Substitutions in a minibinder against a STAS/SEC14 domain-containing protein

The target is a STAS/SEC14 domain-containing protein from Flavobacteriaceae.

Target sequence: MQDNSYIHIYMEEKSIHKFSADFKLDTILETDIGNLYFYGNIVIFEGNEGIVLSYKSGFSILLKGLKILKSNPWILIPNRLNSYSIEPVDFKYLNNIPTLKAVAVVNYSKLAEMNSELESKFCKKPFKTFQNVPDAINWSKTYL

Starting binder sequence: MSREEKKRKVIRVAKKLLKLAILSKDENKPDKDIVRFINPFIDDHIDDFSDEQLEEILEALEELKDDLKIKLKEKEKQ

Computed backbone of the complex, before any changes:
């Protein structure tokens, strides 16, 4: 029985294939705190349950992402499928990334939406919240 | 390598990356702008990183540096 291949296909469809099929997945950067999915210049971050995300834990990941993106403009979509801790003031560090053009946060709870309201106060990039990934992509891609 | 040696090496590699980015001139302005973000961030926060974080940062900086060196050599051939 090919349980591994079935489970793998099911997990990829559940986490990746819930939005427009027009975007090709180029690469996945797997990290201790979550995965970054690169659909060209659209970067989706899905943090692991219970992690603590801060400028300290995120900086090396940012550097690795910038290597993949090179000098091209890009957008960031935090897809908050899991609950994890983040300091809203740390969003101010995104302001200094010259190639980052927009941030589109996807929230699935009222608490996460309240956190995003705080985060928006520190982010000077175009910033908007959504309840699904396709809407986040459609809005943010206009900034590429 | 001690924590202090790791910090010094991170700073040193980040400075080398900046020098290379400056040499990559006009068509790599975003490279230059990116590196101008990296160096002050490192300087401001170097004491905040754990040993493991410093190792990850160093590895990532070395890869960025190597990529930029290759990019510069490709342009010298043109």

All structures and outcomes here are computational predictions, untested by experiment.

1. What happens when the binder's Asp31 changes to Ser and Phe37 to Tyr, both in helix 2? Predicted affinity is lower. Ser31 preserves the hydrogen bonding to target Ser71. Phe37 lies against target Phe59, Leu62, Asn96 and Ile97, but Tyr37 loses Phe59. Its hydroxyl may suit this largely nonpolar site poorly, though either substitution could be responsible. The starting binder remains the working design.

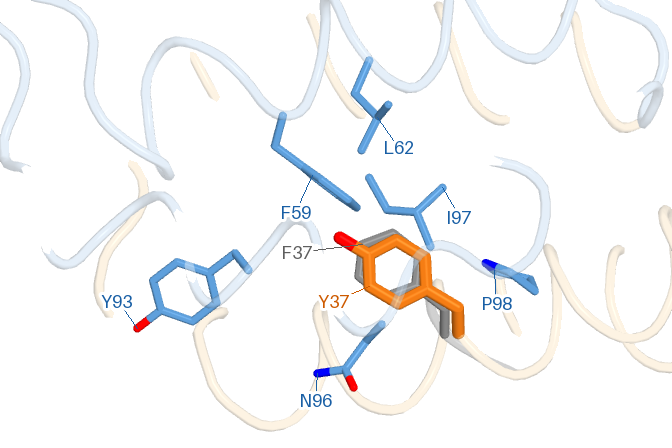
Phe37 to Tyr near target Phe59, Leu62, Asn96 and Ile97, with the old side chain gray, the new one orange and target residues blue. Dashes in these pictures mark polar contacts in a single prediction; the text counts only contacts that most of the models share.

2. What if the binder's Phe37 to Tyr is paired with Lys71 to Asp in helix 3? This mutant also has lower predicted affinity. Tyr37 retains only target Asn96, Asp71 gives up a glancing contact with target Ser71, and binder Asp31 loses its hydrogen bond to that serine. Tyr37 is common to both mutants and leaves target Phe59 in each, making it the likelier cause.

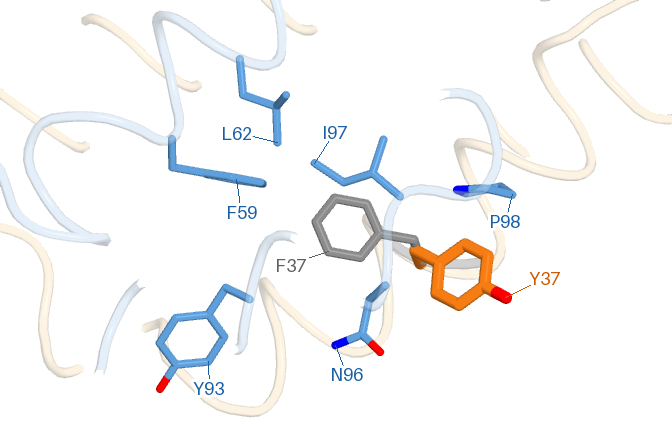
Phe37 to Tyr, with target Phe59, Leu62, Asn96 and Ile97.

3. How does the binder respond to Phe41 to Val in helix 2 and Glu63 to Arg in helix 3? Predicted affinity is far lower. Phe41 touches target Tyr55, Phe59 and Tyr93, whereas the smaller valine misses Tyr55. Arg63 still meets target Lys67, now with a matching charge. An underfilled aromatic site and charge repulsion could both contribute, and new hydrogen bonds from binder His45 and Gln53 evidently do not compensate.

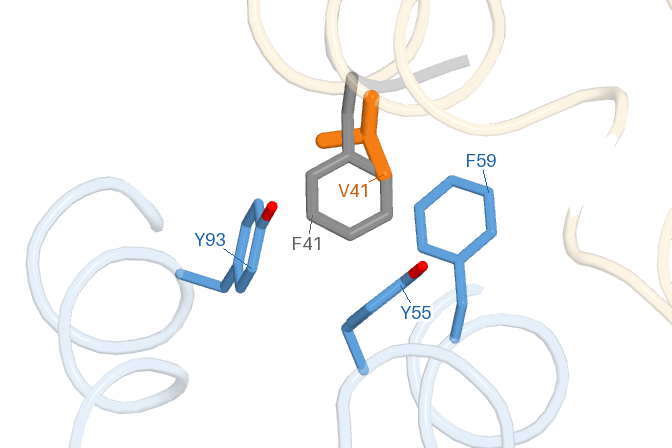
Phe41 to Val, with target Tyr55, Phe59 and Tyr93.

4. What follows from binder Phe41 to Leu together with Glu56 to Pro in helix 3? The result is a much lower predicted affinity. Leucine, like valine, fails to reach target Tyr55. Pro56 touches target Ser60 but lacks the glutamate's hydrogen bond to it. Proline also tends to disrupt helices, so the loss cannot be assigned to position 41 alone.

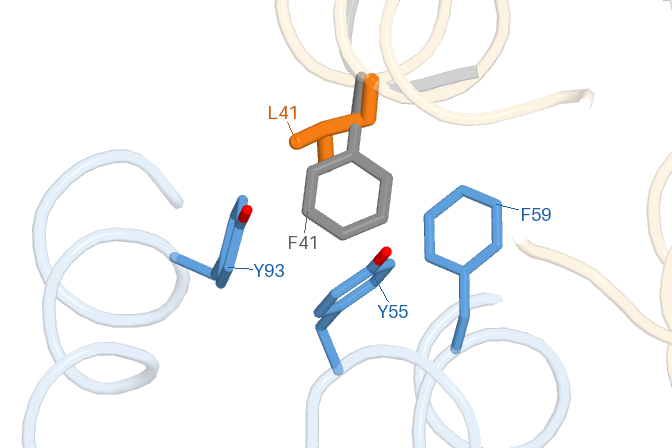
Phe41 to Leu, with target Tyr55, Phe59 and Tyr93.

5. And if binder Phe41 to Leu is combined with Asp31 to Ser? Predicted affinity is again far lower. The model cannot place this mutant reliably, so its contacts are unknown. Ser31 accompanied a milder loss in mutant 1, which points toward Leu41 and suggests that the target's aromatic cluster prefers a broad, flat ring.

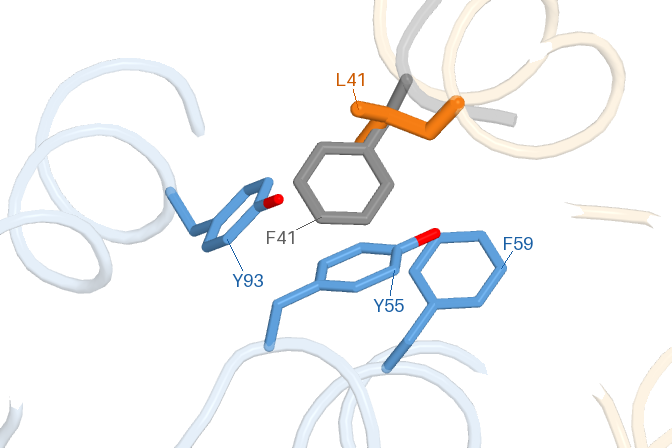
Phe41 to Leu beside target Tyr55, Phe59 and Tyr93.

6. What is the effect of Glu56 to Gly and Ala60 to Val, both in binder helix 3? They give far lower predicted affinity. Gly56 loses the hydrogen bond to target Ser60. Val60 touches target Lys64 as well as Leu63, but binder Leu61 and Leu64 both come away from that leucine. The valine may wedge the helices apart, while glycine may make the binder's helix less stable.

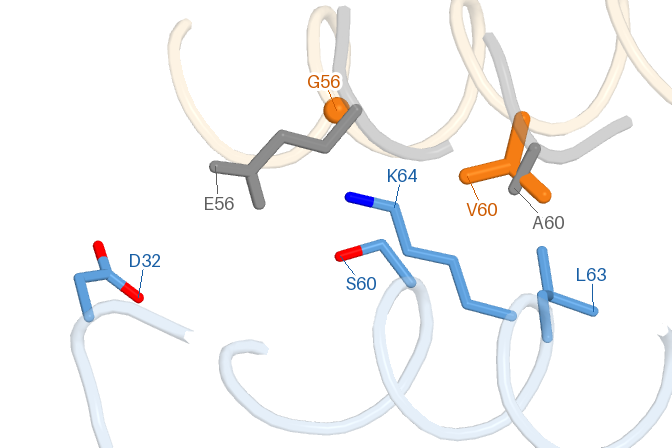
Glu56 to Gly and Ala60 to Val, with target Asp32, Ser60, Leu63 and Lys64.

7. How does a binder with Phe37 to His and, in helix 3, Leu61 to Phe compare? Its predicted affinity is much lower, and its position on the target is uncertain. Histidine puts a smaller, polar ring where phenylalanine met target Phe59 and Leu62. Phe61 adds bulk where leucine rested against target Leu63. Either could spoil the fit.

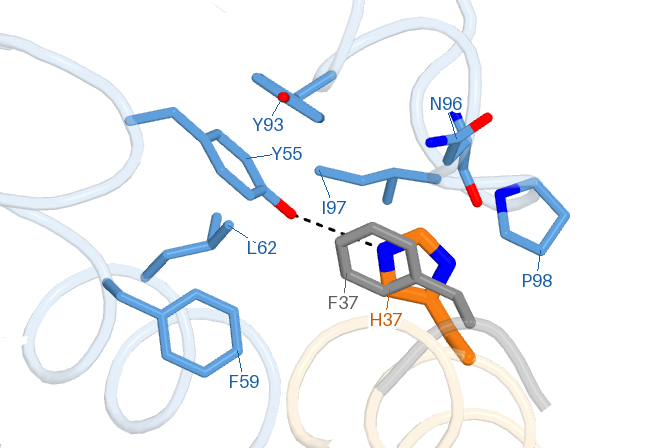
Phe37 to His, with target Phe59, Leu62, Asn96 and Ile97.

8. What do Ile34 to Leu and Phe37 to Trp do in binder helix 2? Predicted affinity is higher. Leu34 keeps the contact with target Thr99 and adds Leu66. Trp37 holds target Phe59, Leu62, Asn96 and Ile97 with a larger, mostly nonpolar ring, and binder His45 now hydrogen-bonds to target Tyr93. Fuller burial of this patch plausibly explains the gain, although the substitutions' shares are unknown. This mutant becomes the working design.

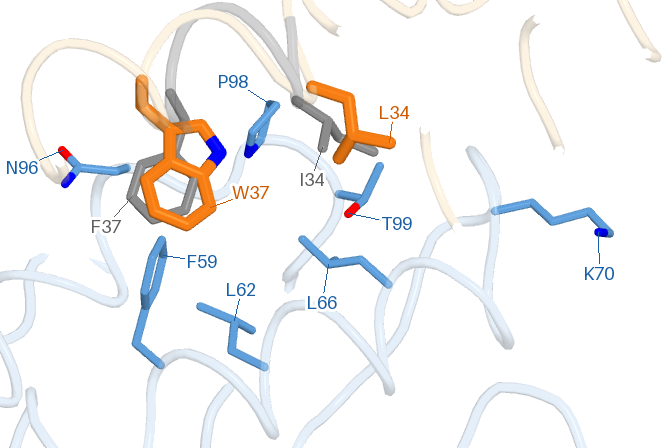
Ile34 to Leu and Phe37 to Trp, with target Phe59, Leu62, Leu66, Asn96 and Thr99.

9. What comes of Lys29 to Glu in a binder loop and His45 to Asn in helix 2? Predicted affinity ends up far lower. Glu29 loses the lysine's contact with target Ser71. His45 touched target Tyr55 and hydrogen-bonded to Tyr93, while Asn45 engages only Tyr55. A ring that spans both tyrosines may matter, though the charge reversal at 29 could also contribute.

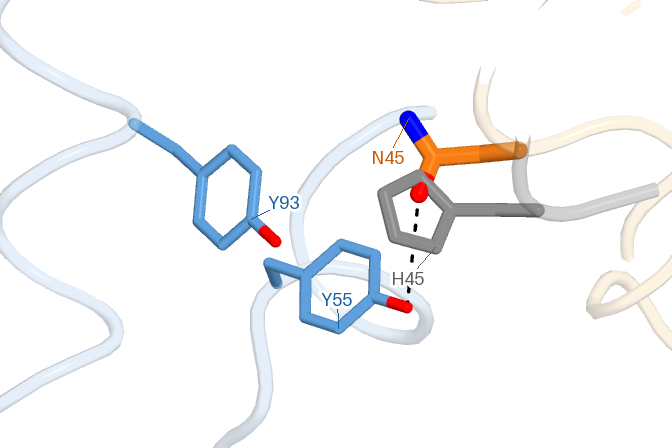
His45 to Asn, with target Tyr55 and Tyr93.

10. What happens with Leu61 to Val and Glu63 to Ala in binder helix 3? Predicted affinity is far lower, with no dependable binding arrangement. In the working design these positions touch target Leu63 and Lys67, respectively. Valine shortens a hydrophobic side chain and alanine removes an acid beside a lysine, so both could weaken this helix's hold.

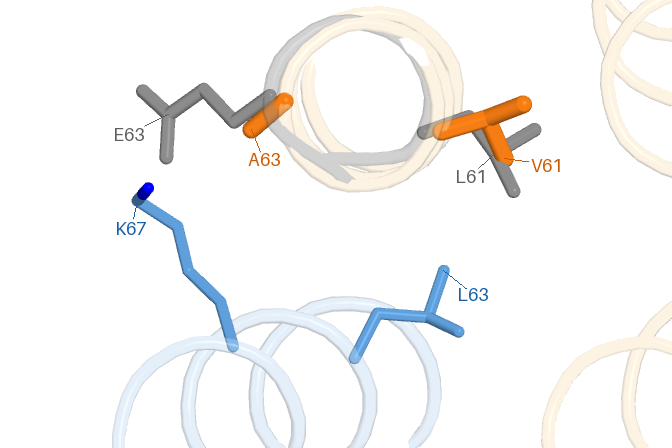
Leu61 to Val and Glu63 to Ala, overlaid on the earlier design's pose, with target Leu63 and Lys67.

11. How does the binder fare with His45 to Trp and, in the loop after helix 2, Phe49 to Trp? It has much lower predicted affinity, and the model finds no convincing complex. His45 sat by target Tyr55 and Tyr93, and Phe49 by target Lys56 and Phe59. Two large rings so close together may overcrowd the site, even though tryptophan fits at 37.

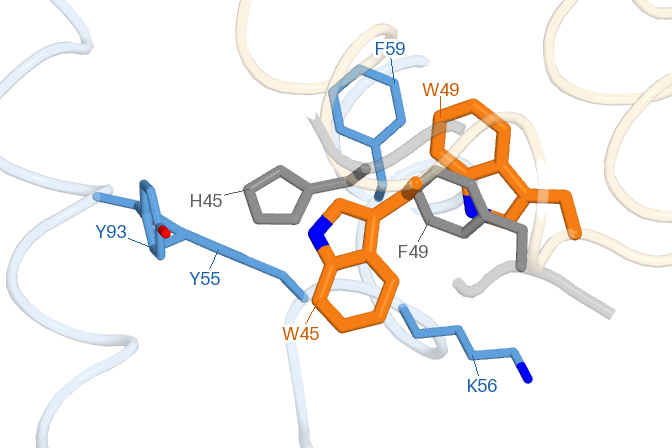
His45 to Trp and Phe49 to Trp, with target Tyr55, Lys56, Phe59 and Tyr93.

12. What results from binder Lys29 to Arg and Glu63 to Asp? Predicted affinity is about the same. Arg29 keeps target Ser71 and reaches Pro73, but also approaches the like charge of target Lys101. Asp63 stays against target Lys67. Both substitutions conserve charge, which may explain why they are tolerated. Neither is carried forward.

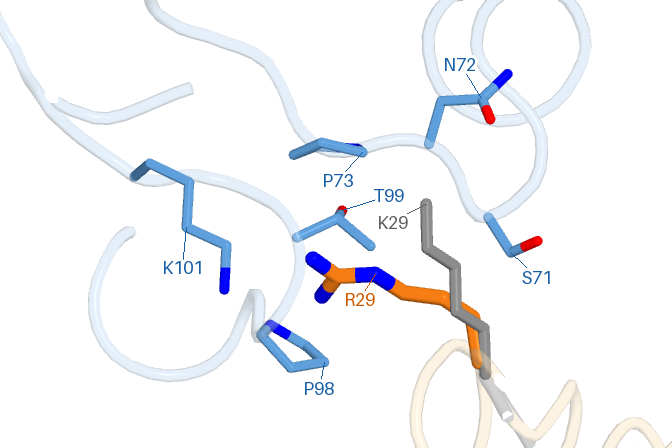
Lys29 to Arg, with target Ser71, Pro73 and Lys101.

13. What about Pro30 to Ala and Asp48 to Asn, at opposite ends of binder helix 2? This pair gives higher predicted affinity. Ala30 grazes target Ser71, where proline had no consistent contact. Asn48 keeps the hydrogen bond to target Tyr55 but lies less closely against Tyr55 and Lys56. Meanwhile, binder His45 gains a hydrogen bond to Tyr55 and rests against target Tyr93, and binder Phe49 reaches Tyr55. The neutral amide may let its neighbors settle around the tyrosines, though Ala30 could share the credit. Both substitutions join the working design.

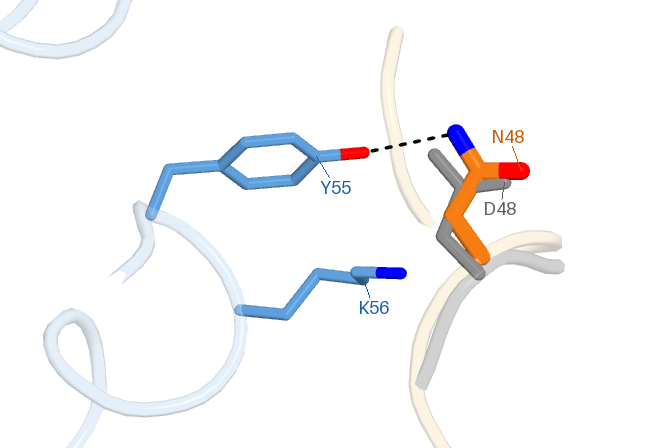
Asp48 to Asn, with target Tyr55 and Lys56.

14. How does binder Phe41 to Leu behave in this background, alongside Asp67 to Glu in helix 3? Predicted affinity is far lower, and the mutant cannot be docked with confidence. Glu67 keeps the charge with which aspartate formed a salt bridge to target Lys67. Leu41 is the stronger suspect, since every mutant lacking the phenylalanine has suffered a large predicted loss.

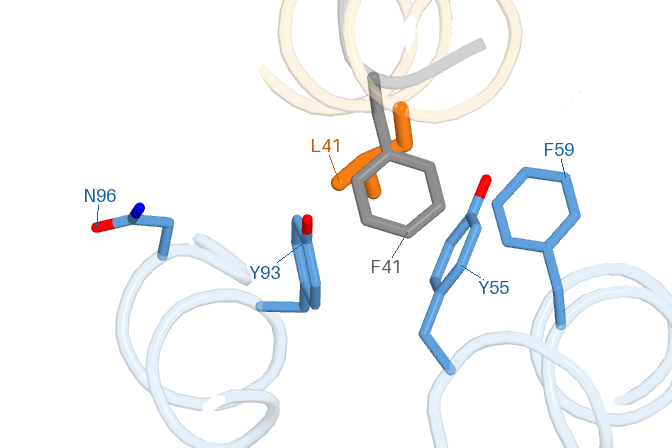
Phe41 to Leu, with target Tyr55, Phe59, Tyr93 and Asn96.

15. What do Ile57 to Glu and Leu64 to Ile do in binder helix 3? They leave predicted affinity much lower and the binding mode unresolved. Ile57 lay against target Phe59 and Ser60, where burying a charge would probably be costly. Leu64 touched target Leu63 and Lys67, and isoleucine's different branching might also disturb that fit.

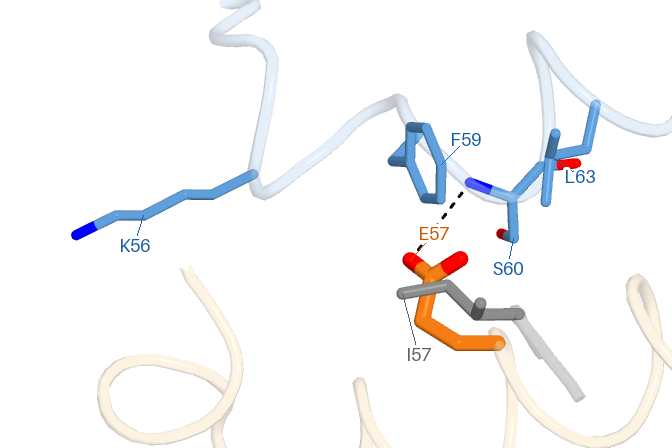
Ile57 to Glu, with target Lys56, Phe59, Ser60 and Leu63.

16. What is the outcome of binder Asp31 to Leu with Glu59 to Ser in helix 3? A far lower affinity is predicted. Leucine cannot replace the aspartate's hydrogen bond to target Ser71 and makes no lasting contact. Position 59 stays clear of the target with either residue. The lost bond may matter, but the contacts hardly explain so large a drop; serine might also destabilize the helix.

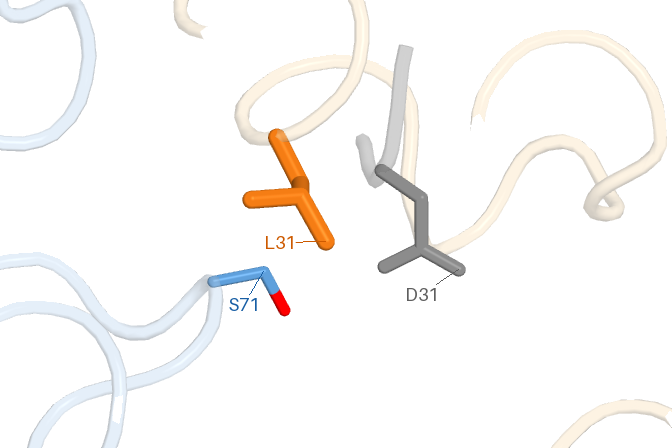
Asp31 to Leu, with target Ser71.

17. What if binder Glu56 to Leu accompanies Glu63 to Asp? Predicted affinity is essentially unchanged. Glu56 forms a salt bridge with target Lys64 in the working design, whereas Leu56 only brushes target Asp32, Ser60 and Lys64. Asp63 again stays by target Lys67. The bridge therefore seems dispensable, and leucine, unlike proline or glycine, favors a helix. The working design stays as it is.

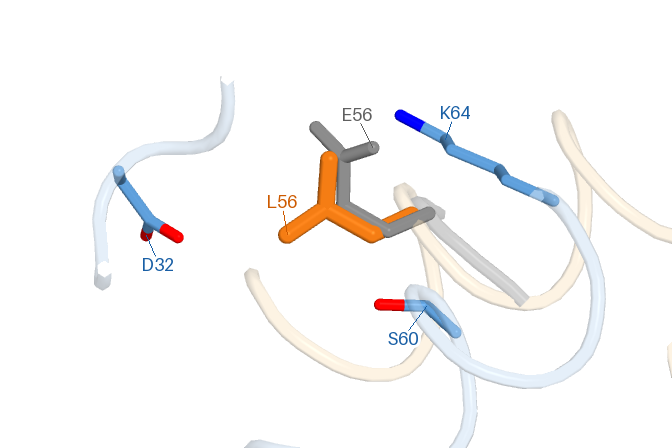
Glu56 to Leu, with target Asp32, Ser60 and Lys64.

18. How do binder Glu56 to Asp and Leu61 to Ile compare with the working design? Predicted affinity is far lower, and no trustworthy placement emerges. Losing the bridge to target Lys64 is an unlikely explanation by itself, given the result with Leu56. Aspartate is a poorer helix former than glutamate, however, and isoleucine could alter the fit against target Leu63.

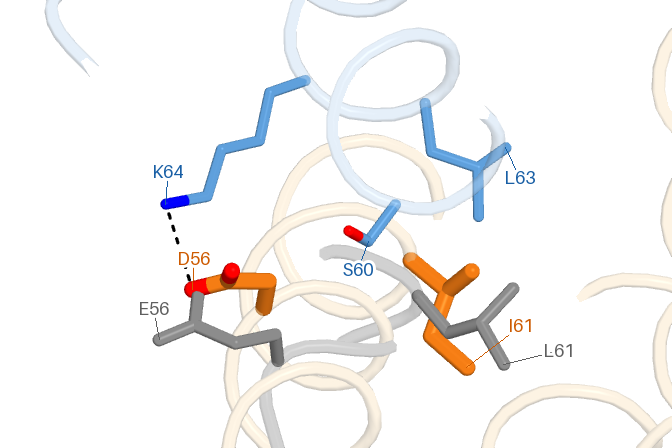
Glu56 to Asp and Leu61 to Ile, with target Ser60, Leu63 and Lys64.

19. What happens when binder Leu61 to Ile is paired with Leu34 to Asn? Predicted affinity holds about level. Ile61 keeps the contact with target Leu63, which shifts suspicion in mutant 18 toward Asp56. Asn34 only skims target Leu66, Ser71 and Thr99, so close hydrophobic contact there seems optional. That hints that Trp37 supplied much of the gain in mutant 8. Neither substitution is kept.

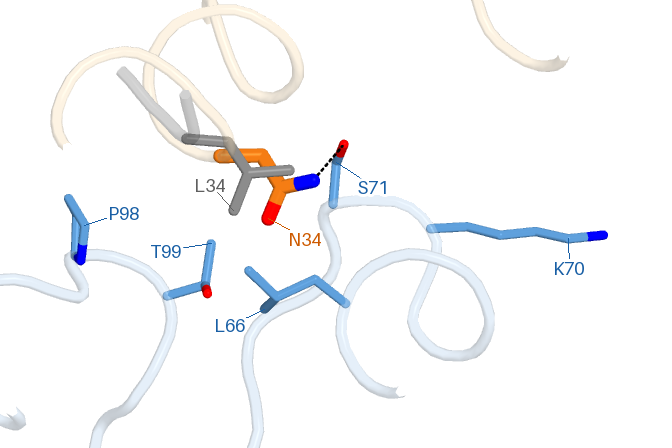
Leu34 to Asn, with target Leu66, Ser71 and Thr99.

The best design overall is mutant 13, which carries Pro30 to Ala, Ile34 to Leu, Phe37 to Trp and Asp48 to Asn. Its predicted affinity is higher than the starting binder's, and its interface is modelled with confidence.

Final binder sequence: MSREEKKRKVIRVAKKLLKLAILSKDENKADKDLVRWINPFIDDHIDNFSDEQLEEILEALEELKDDLKIKLKEKEKQ

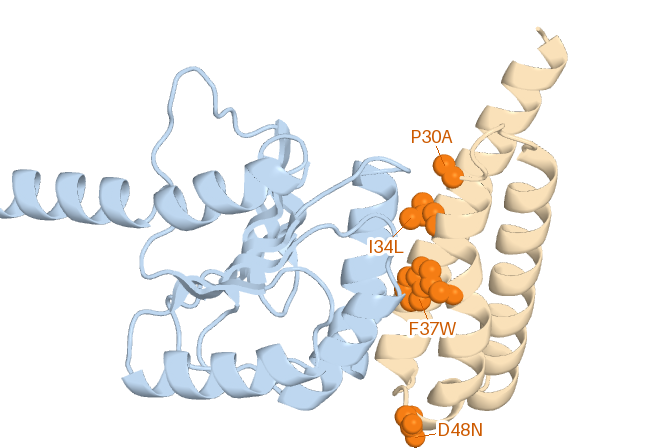
The final complex, with the target pale blue, the binder pale orange and the side chains that differ from the start as orange spheres.

The predictions favor a binder that covers the target's hydrophobic surface around Phe59, Leu62 and Leu63 and engages Tyr55 and Tyr93. On the binder, that means a large, mostly nonpolar ring at 37, with Trp the best tried, and Phe at 41. His45, Asn48 and Phe49 suit the region around target Tyr55. Binder Ile38, Ile42, Ile57, Ala60, Leu64 and Leu or Ile at 61 complete the nonpolar face.

At the edges, the predictions favor a hydrogen-bonding side chain at binder position 31 for target Ser71, and acids at 63 and 67 for target Lys67. Position 56 appears to need a good helix former more than a charge, and 34 seems permissive.

They disfavor Tyr or His at 37, aliphatic replacements at 41, extra bulk at 45, 49 and 60, a charge at 57, and Pro, Gly or Asp at 56. Because every substitution was tested with a partner, these preferences remain inferences, best supported at binder positions 37 and 41.